Target, hemerythrin from Desulfobaculum bizertense: MSAKICWKDEYGLGVECIDEQHRQLVHFIRLMQDAYAKQDIHFLQKAVQDFSSLTEKHFKTEEQYMTRYAYPELEEHVEVHMECKLKAADFLSDGLFDGDMDVFRRLLAYASTWFITHISTADARFCAFMKQQMESEPLT

Starting nanobody: QVQLVESGGGLVQPGRSLRLSCAASGYPFGYYVMAWYRQAPGKQRELVASIFKRGRTLYADSVKGRFTISRDNGKNTVYLQMNSLKPEDTAVYYCNVNTLDYWGQGTQVTVSS

The predicted pose of the binder on its target:
């Protein structure tokens, strides 16, 4: 199992609605890691479905903001999100509902690594862009 | 108003092919990422393929090499060519405009001997 994920203040990007969703995702991954350590297969099966839905909701939120602010890298960012969704779907197809603990292990390792990298790179670039747009708005 | 109308589904034998079409209207067609999703009975809807405005495509591992997404901006239509169909491809297939989050009504694909 990869290192247990936990929220660190340095992950904060300074956009509260985005930061709140990031905290929820990090917390949820940690709950699944703890359930994996206890071999709670039924909880894990349900939790992976709920995490997938939460992730899709989060990606939609980011993409809506990117559209609203005309983010120049919108399409590249959407591609990164879709690659993640396709990888998650592949784990689901690999026998996740058959209770295969190795599939859960691989999914959790992927999610914890991918998510921290995504926050620290792609999401950070977008949030910096969004904050710069807000600072450039007229005060009238 | 955005409208997406899927067609081309049906019942086919394993190993055969189908071509799905999604006729789109009500938005600037070439400006958005388009995708095909599918939902089998009792399962979550899953992403199958996507096509980006510059033509880059992405596919789920389960369909790579068998399915091809394409679009015709002149006809405002997205296609999914499905070759070498398997029973596990049985699902309702939905067309989607990604960032606008609009969905079609779906077209049923059933692969059975």
């Amino acid at each position: 199992m990869s290192a247990k994920i936990c929220w660190k203040d340095e992950y904060g990007l300074g956009v509260e609605c985005i930061d709140e969703q990031h905290r929820q995702l990090v917390h949820f991954i940690r709950l699944m890691q703890d359930a994996y350590a206890k071999q709670d297969i039924h909880f894990l099966q349900k939790a992976v479905q709920d995490f997938s839905s939460l992730t899709e909701k989060h990606f939609k939120t980011e993409e809506q903001y990117m559209t609203r602010y005309a983010y120049p890298e919108l399409e590249e960012h959407v591609e990164v999100h879709m690659e993640c969704k396709l990888k998650a779907a592949d784990f689901l197809s690999d026998g996740l509902f058959d209770g295969d603990m190795d599939v859960f292990r691989r999914l959790l390792a992927y999610a914890s690594t991918w998510f921290i990298t995504h926050i620290s790179t792609a999401d950070a670039r977008f949030c910096a862009f969004m904050k710069q747009q807000m600072e450039s708005e007229p005060l009238t | 108003q955005v409208q997406l109308v899927e067609s081309g589904g049906g019942l086919v034998q394993p190993g055969r092919s189908l071509r799905l079409s999604c006729a789109a209207s009500g938005y600037p067609f070439g400006y958005y990422v388009m995708a095909w999703y599918r939902q089998a009975p009792g399962k979550q809807r899953e992403l199958v393929a996507s096509i980006f405005k510059r033509g880059r495509t992405l596919y789920a591992d389960s369909v790579k090499g068998r399915f091809t997404i394409s679009r015709d901006n002149g006809k405002n239509t997205v296609y999914l060519q499905m070759n070498s169909l398997k029973p596990e491809d049985t699902a309702v297939y939905y067309c989607n405009v990604n960032t606008l989050d609009y969905w079609g009504q779906g077209t049923q694909v059933t692969v059975s001997s």

The site lay on the target's helices, where a nonpolar patch of Leu74, Val78, Met82 and Leu86 was bordered by acidic Glu63, Glu75, Glu79, Glu83 and Asp90 and basic Lys60 and Lys85. All structures and binding effects described here are computational predictions, not measurements. Residues are numbered sequentially along each chain, not by an antibody scheme. Every substitution was in the nanobody, and each variant was compared with the template, the best design up to that point, initially the starting nanobody.

## Variant 1

Ser50→Asn/Lys53→Leu/Arg56→Val altered CDR2. Ser50 had rested against target Met82, Lys53 had hydrogen-bonded through its backbone to target Glu75, and Arg56 had formed salt bridges with target Glu79 and Glu83. Predicted binding was much weaker, and the complex could not be modelled reliably. Removing positive charges beside an acidic surface may have contributed.

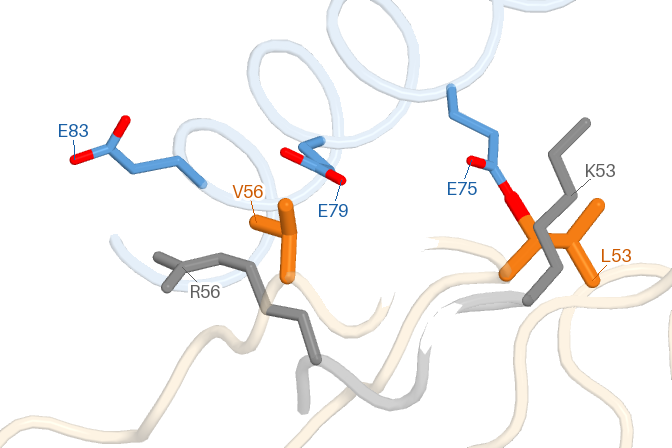
Arg56→Val and Lys53→Leu near target Glu75, Glu79 and Glu83, with old side chains gray, new ones orange and target residues blue. Only one of the repeated predictions is pictured each time, with dashes for its possible hydrogen bonds; the description keeps to bonds found in a majority of the models.

## Variant 2

Val33→Arg/Lys53→Thr/Arg56→Gln replaced a CDR1 valine lying against target Met82, along with the CDR2 residues facing target Glu75, Glu79 and Glu83. The variant was predicted to bind far more weakly. Its placement was uncertain, but glutamine could not preserve the salt bridges, and arginine may have crowded the valine's space.

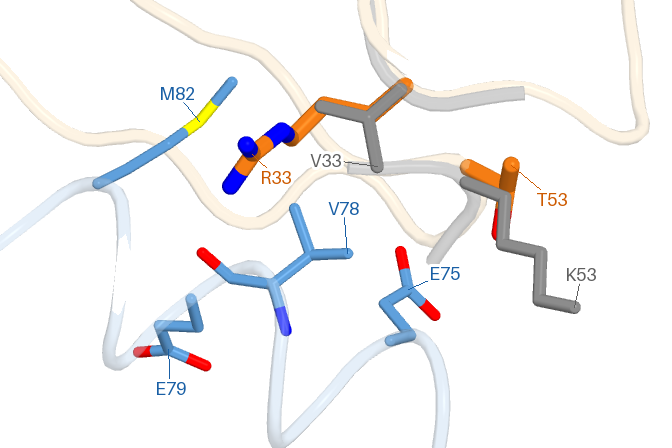
Val33→Arg and Lys53→Thr laid onto the template's pose, with target Glu75, Val78, Glu79 and Met82.

## Variant 3

In Phe52→Ile/Arg54→Gln/Tyr59→Ala/Asp101→Ile, the phenylalanine had covered target Glu75, Val78, Glu79 and Met82, and the CDR3 aspartate had paired with target Lys60. Arg54 and Tyr59 had only grazed the target. Predicted binding weakened sharply, with no dependable binding geometry. Losing the broad ring or the ion pair could have been responsible.

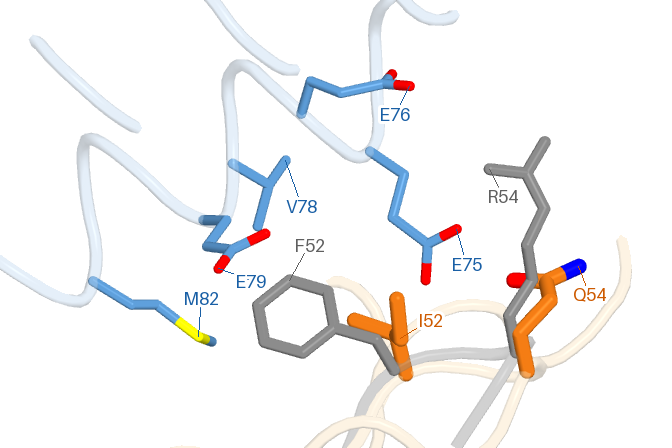
Phe52→Ile and Arg54→Gln laid onto the template's pose, with target Glu75, Glu76, Val78, Glu79 and Met82.

## Variant 4

Lys53→Met/Asn98→Ile/Asp101→Phe put nonpolar side chains where the template met target Glu75, Glu63 and Lys60, respectively. Asn98, in CDR3, had hydrogen-bonded to Glu63 and also touched target Met82. Much weaker binding was predicted, and the orientation was unresolved. These charged target residues were probably poorly served by hydrophobic partners.

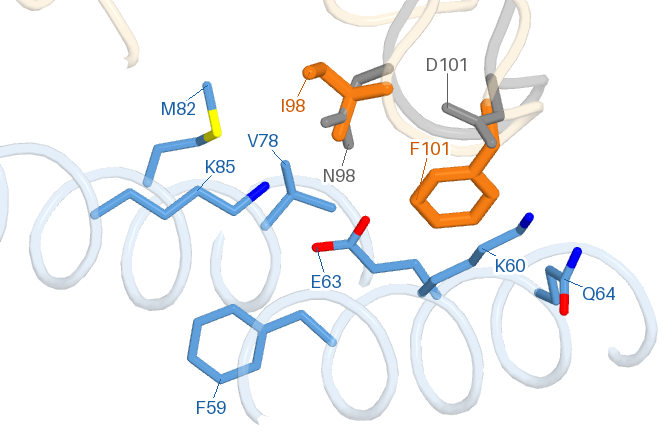
Asn98→Ile and Asp101→Phe near target Lys60, Glu63, Val78, Met82 and Lys85.

## Variant 5

Arg56→Lys/Leu58→Ile/Asn98→Ser changed the nanobody's partners for target Glu79 and Glu83, Leu86, and Glu63, respectively. Predicted binding was weaker. Lys56 kept only the bridge to Glu79, Ile58 contacted target Met82 as well as Leu86, and Ser98 scarcely reached the surface. Serine was perhaps too short to retain the hydrogen bond to Glu63.

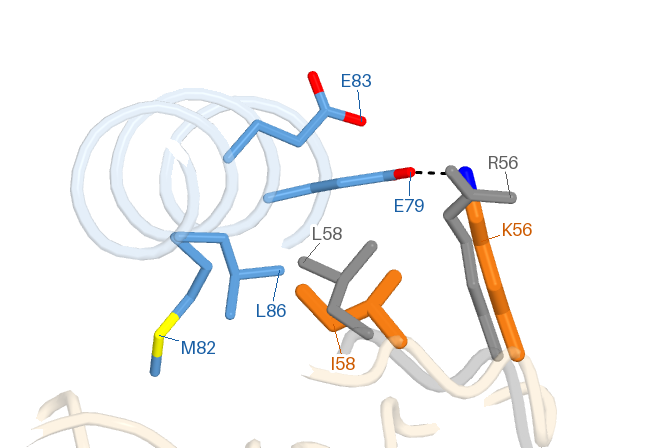
Leu58→Ile and Arg56→Lys with target Glu79, Met82, Glu83 and Leu86.

## Variant 6

Val33→Trp/Arg56→Tyr/Leu58→His introduced rings at positions that had touched target Met82, Glu79 and Glu83, and Leu86, respectively. This combination gave far weaker predicted binding and no trustworthy arrangement of the chains. Added bulk and the loss of charge at 56 were both plausible causes.

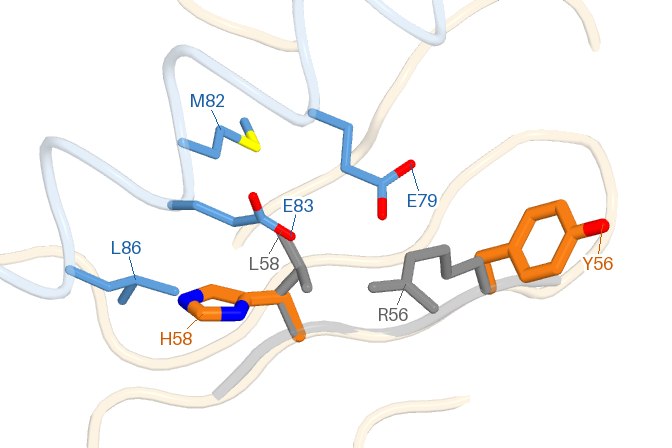
Leu58→His and Arg56→Tyr laid onto the template's pose, with target Glu79, Met82, Glu83 and Leu86.

## Variant 7

Lys53→Ala/Arg56→Asn/Leu58→His replaced the CDR2 residues beside target Glu75, Glu79 and Glu83, and Leu86. Binding was predicted to be much weaker, and no convincing complex emerged. CDR2 had lost positive charge and a nonpolar contact together, so the effects could not be separated.

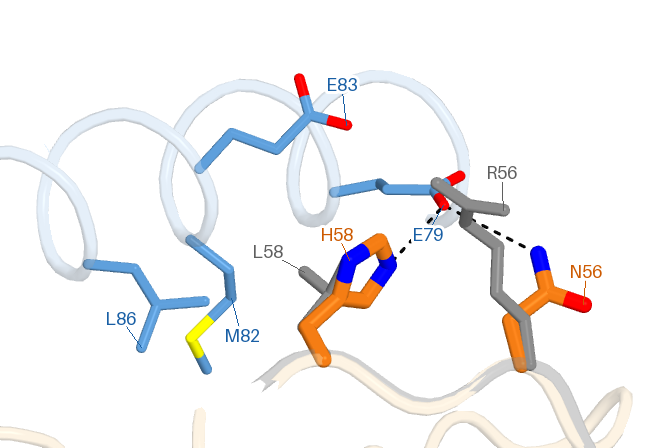
Leu58→His and Arg56→Asn near target Glu79, Met82, Glu83 and Leu86.

## Variant 8

Phe52→Leu/Arg56→Lys/Leu58→Ile/Tyr59→Gly changed the ring over target Val78 and Met82, the arginine bridging target Glu79 and Glu83, and the residues near target Leu86. Predicted binding weakened, and the docking was uncertain. Leucine may have covered less than phenylalanine, while glycine may have loosened the nanobody's strand.

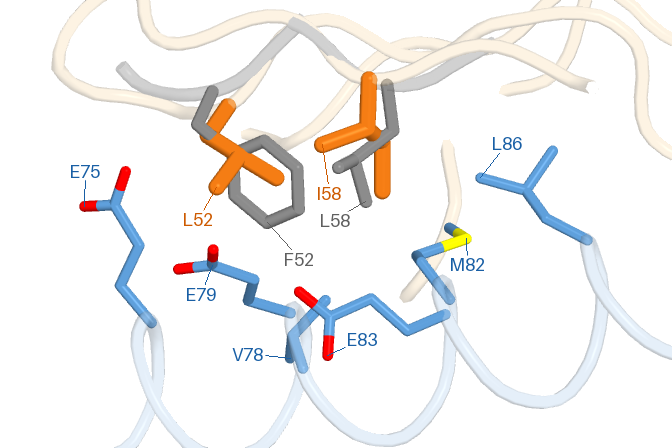
Phe52→Leu and Leu58→Ile near target Glu75, Val78, Glu79, Met82, Glu83 and Leu86.

## Variant 9

Lys53→Ser/Arg56→Lys/Asn98→Tyr replaced residues that had bonded to target Glu75, Glu79 and Glu83, and Glu63, respectively. Predicted binding was stronger, and this variant became the template.

Tyr98 hydrogen-bonded to target Glu63 and Lys85 while its ring lay against target Val78 and Met82. Ser53 kept the backbone bond to Glu75 and added one from its side chain, and Lys56 bridged to Glu79. Nanobody Leu58 shifted from target Leu86 to Met82, and framework Gln44 lost contact with target Gln49. Tyrosine's nonpolar ring and polar tip seemed well matched to this mixed surface, although the accompanying substitutions may have shared in the gain.

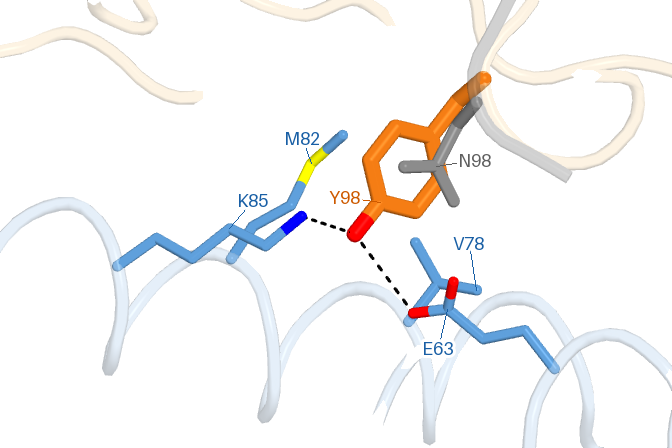
Asn98→Tyr with target Glu63, Val78, Met82 and Lys85.

## Variant 10

Tyr31→Gly/Tyr32→Gln/Val33→Ile/Thr99→Leu altered CDR1 and CDR3. The tyrosines had brushed target Glu75, Val33 had contacted target Glu75 and Met82, and Thr99 had sat loosely near target Glu63, Thr67, Leu74 and Val78. Stronger binding was predicted, and all four substitutions were carried forward.

Ile33 now lay against Glu75 and Val78, and Leu99 against Glu63 and Leu74, whereas Gly31 and Gln32 made little or no contact. The larger aliphatic side chains probably filled the edge of the nonpolar patch more closely.

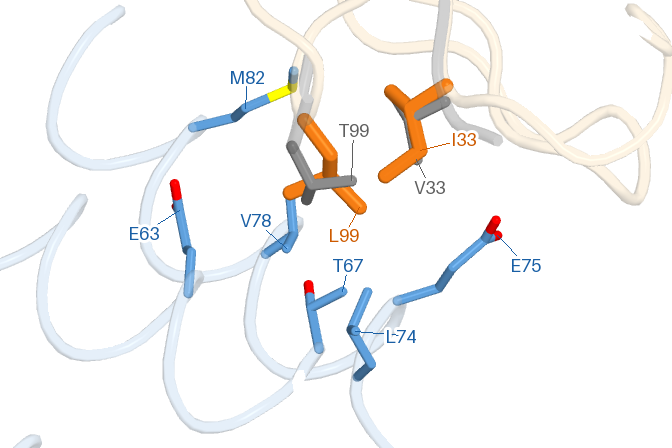
Thr99→Leu and Val33→Ile with target Glu63, Thr67, Leu74, Glu75, Val78 and Met82.

## Variant 11

Ile33→Arg/Phe52→Ser/Ser53→Lys/Tyr98→Arg replaced residues that covered target Val78 and Met82 and hydrogen-bonded to target Glu63, Glu75 and Lys85. Predicted binding became far weaker. Arg33 formed salt bridges with target Glu75 and Glu79, and Arg98 with target Glu56 and Glu63, but Arg98 also approached the like-charged Lys85. Ser52 and Lys53 were largely disengaged. The new ion pairs apparently could not offset the lost aromatic packing and hydrogen bonds.

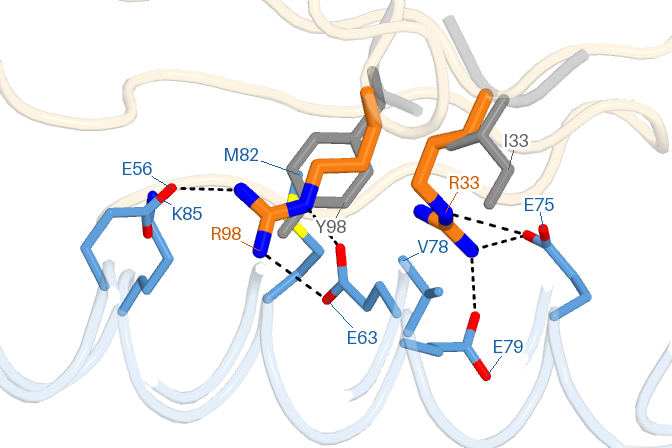
Tyr98→Arg and Ile33→Arg with target Glu56, Glu63, Glu75, Val78, Glu79, Met82 and Lys85.

## Variant 12

Phe29→Leu/Gly30→Ala/Ser50→Gly changed two CDR1 residues with no persistent target contact and the serine against target Met82. The variant was predicted to bind more strongly and became the template. Leu29 and Ala30 stayed clear of the target, Gly50 only skimmed Met82, and framework Glu46 regained contact with target Ala89. These contacts did not clearly explain the gain, though glycine may have left more room for Met82.

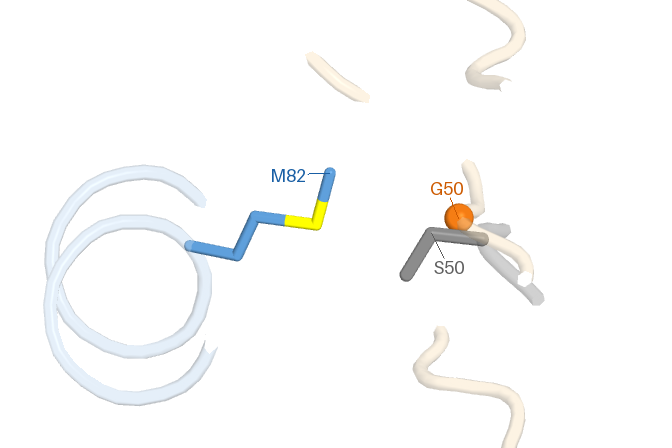
Ser50→Gly with target Met82.

## Variant 13

Ile33→Tyr/Tyr98→His/Leu99→Trp replaced the aliphatic contacts with target Val78 and Leu74 and the tyrosine linking target Glu63 and Lys85. Predicted binding was much weaker, with no well-defined complex. The rings at 33 and 99 may have been too large, and histidine lacked tyrosine's reach.

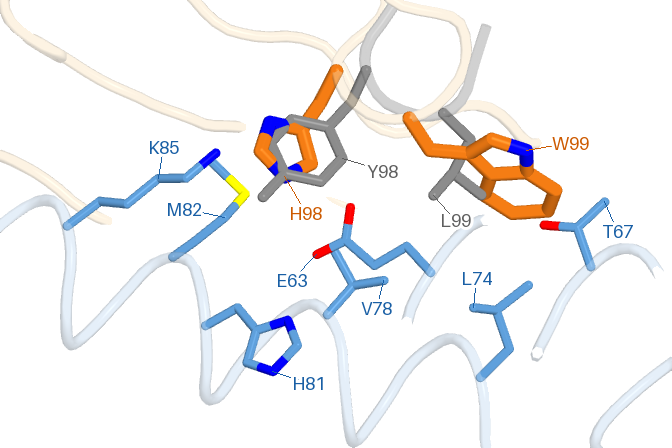
Tyr98→His and Leu99→Trp near target Glu63, Thr67, Leu74, Val78, Met82 and Lys85.

## Variant 14

Gly31→Ile/Ile33→Thr/Tyr98→Glu/Leu99→Met changed a glycine at the fringe of target Glu75 and the side chains lining target Glu63, Leu74 and Val78. Far weaker binding was predicted. Glu98 paired with target Lys85 but sat close to the like-charged Glu63. Thr33 hydrogen-bonded to Glu75, Met99 kept contact with Leu74, and Ile31 made no lasting contact. Nanobody Phe52 and Leu58 lost part of their packing, although framework Tyr37 and Gln44 gained hydrogen bonds. Together with variant 11, this suggested that either charge at 98 would meet repulsion.

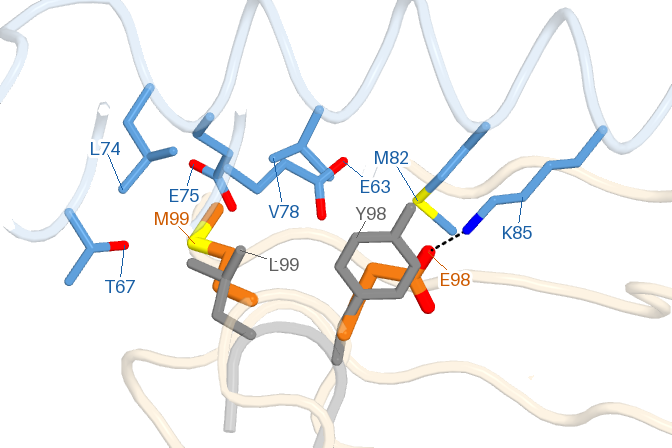
Tyr98→Glu and Leu99→Met with target Glu63, Thr67, Leu74, Glu75, Val78, Met82 and Lys85.

## Variant 15

Leu58→Glu/Tyr98→Asn/Leu99→Ile replaced a leucine now spanning target Glu79, Met82 and Leu86, and the CDR3 pair beside target Glu63, Leu74 and Lys85. Predicted binding weakened greatly. Glu58 faced the target's negative Glu79 and Glu83, Asn98 bonded to Glu63 but not Lys85, and Ile99 lost Leu74. Repulsion and sparser packing probably both counted.

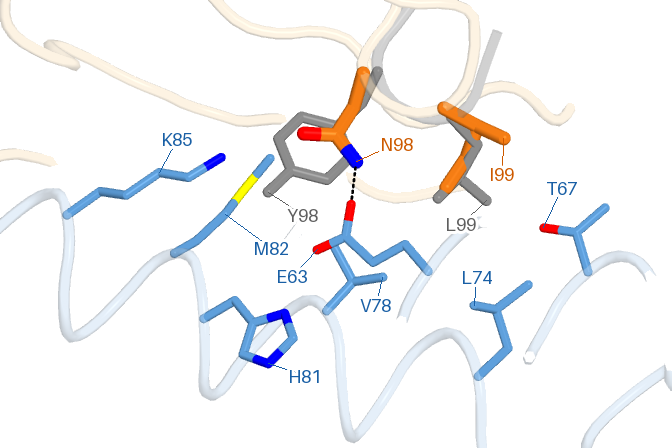
Tyr98→Asn and Leu99→Ile with target Glu63, Thr67, Leu74, Val78, Met82 and Lys85.

## Variant 16

Leu58→Arg/Tyr59→Arg/Tyr98→Ile/Leu99→Asp changed the CDR2 residues near target Met82 and Leu86 and the CDR3 residues along target Glu63, Leu74 and Lys85. The result was much weaker predicted binding. Arg58 bridged to target Glu79 and Glu83 but gave up the nonpolar contacts, while Arg59 stayed peripheral. Ile98 retained packing without hydrogen bonds, Asp99 traded Leu74 for a bond to target Thr67, and nanobody Asp101 lost its bridge to target Lys60. New polar contacts again seemed a poor exchange for covering the nonpolar patch.

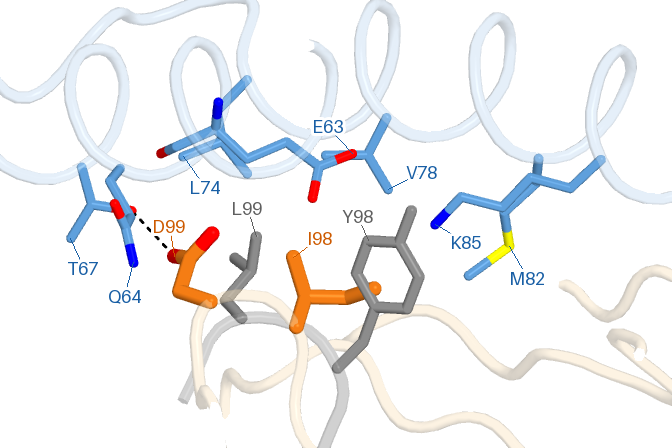
Tyr98→Ile and Leu99→Asp with target Glu63, Thr67, Leu74, Val78, Met82 and Lys85.

## Variant 17

Ile33→Val/Gly50→Ser/Lys56→Ile/Tyr98→Ile restored two starting residues, near target Val78 and Met82, and replaced the partners of target Glu79, Glu63 and Lys85. Binding was predicted to be far weaker, and the nanobody's position was poorly determined. The isoleucines could supply neither the salt bridge nor the hydrogen bonds, a likely cost.

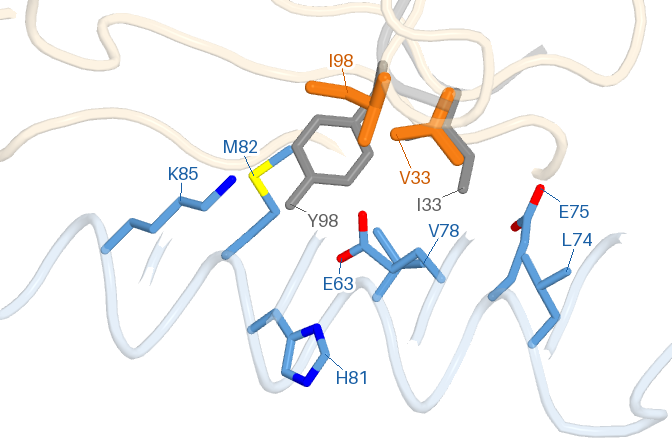
Tyr98→Ile and Ile33→Val near target Glu63, Leu74, Glu75, Val78, Met82 and Lys85.

## Variant 18

Gly50→Leu/Leu58→Met/Tyr98→Ile changed residues surrounding target Met82, which the glycine had only skimmed and the others had contacted closely. Predicted binding was much weaker. All the new side chains touched Met82, and Met58 also reached target Glu83, but nanobody Leu47 and Phe52 lost their contact with Met82. Leu50 may have displaced these neighbors, while Ile98 lacked tyrosine's bonds to target Glu63 and Lys85.

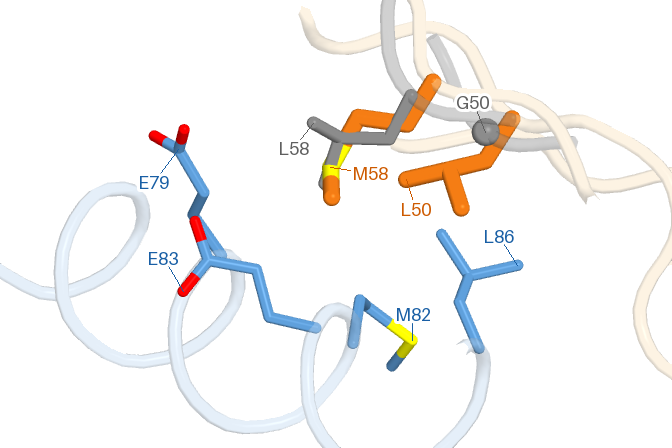
Leu58→Met and Gly50→Leu with target Glu79, Met82, Glu83 and Leu86.

## Final design

Variant 12, which also carried the substitutions of variants 9 and 10, was the best overall. Its interface was modelled with confidence, and its predicted binding was much stronger than that of the starting nanobody.

Final sequence: QVQLVESGGGLVQPGRSLRLSCAASGYPLAGQIMAWYRQAPGKQRELVAGIFSRGKTLYADSVKGRFTISRDNGKNTVYLQMNSLKPEDTAVYYCNVYLLDYWGQGTQVTVSS

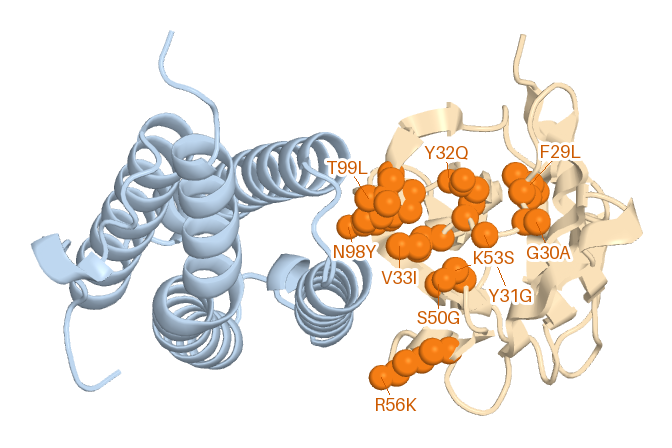
The final complex, with the target pale blue, the nanobody pale orange and side chains differing from the start as orange spheres.

## What the predictions favored

Because substitutions were always tested in groups, preferences at single positions remain inferences. The predictions favored covering the target's Leu74, Val78, Met82 and Leu86 with nonpolar side chains: aromatic Phe52 and aliphatic Ile33, Leu58, Leu99 and framework Leu47, with a small residue at 50. Tyrosine was preferred at 98, where it could lie on that patch and hydrogen-bond to both target Glu63 and Lys85. At the rim, the favored arrangement was Ser53 bonding to target Glu75, a positive residue at 56 for target Glu79, and Asp101 for target Lys60.

The predictions argued against charge at 98, an acid at 58, a neutral residue at 56, bulky side chains at 33, 50 or 99, and giving up nonpolar coverage to gain salt bridges.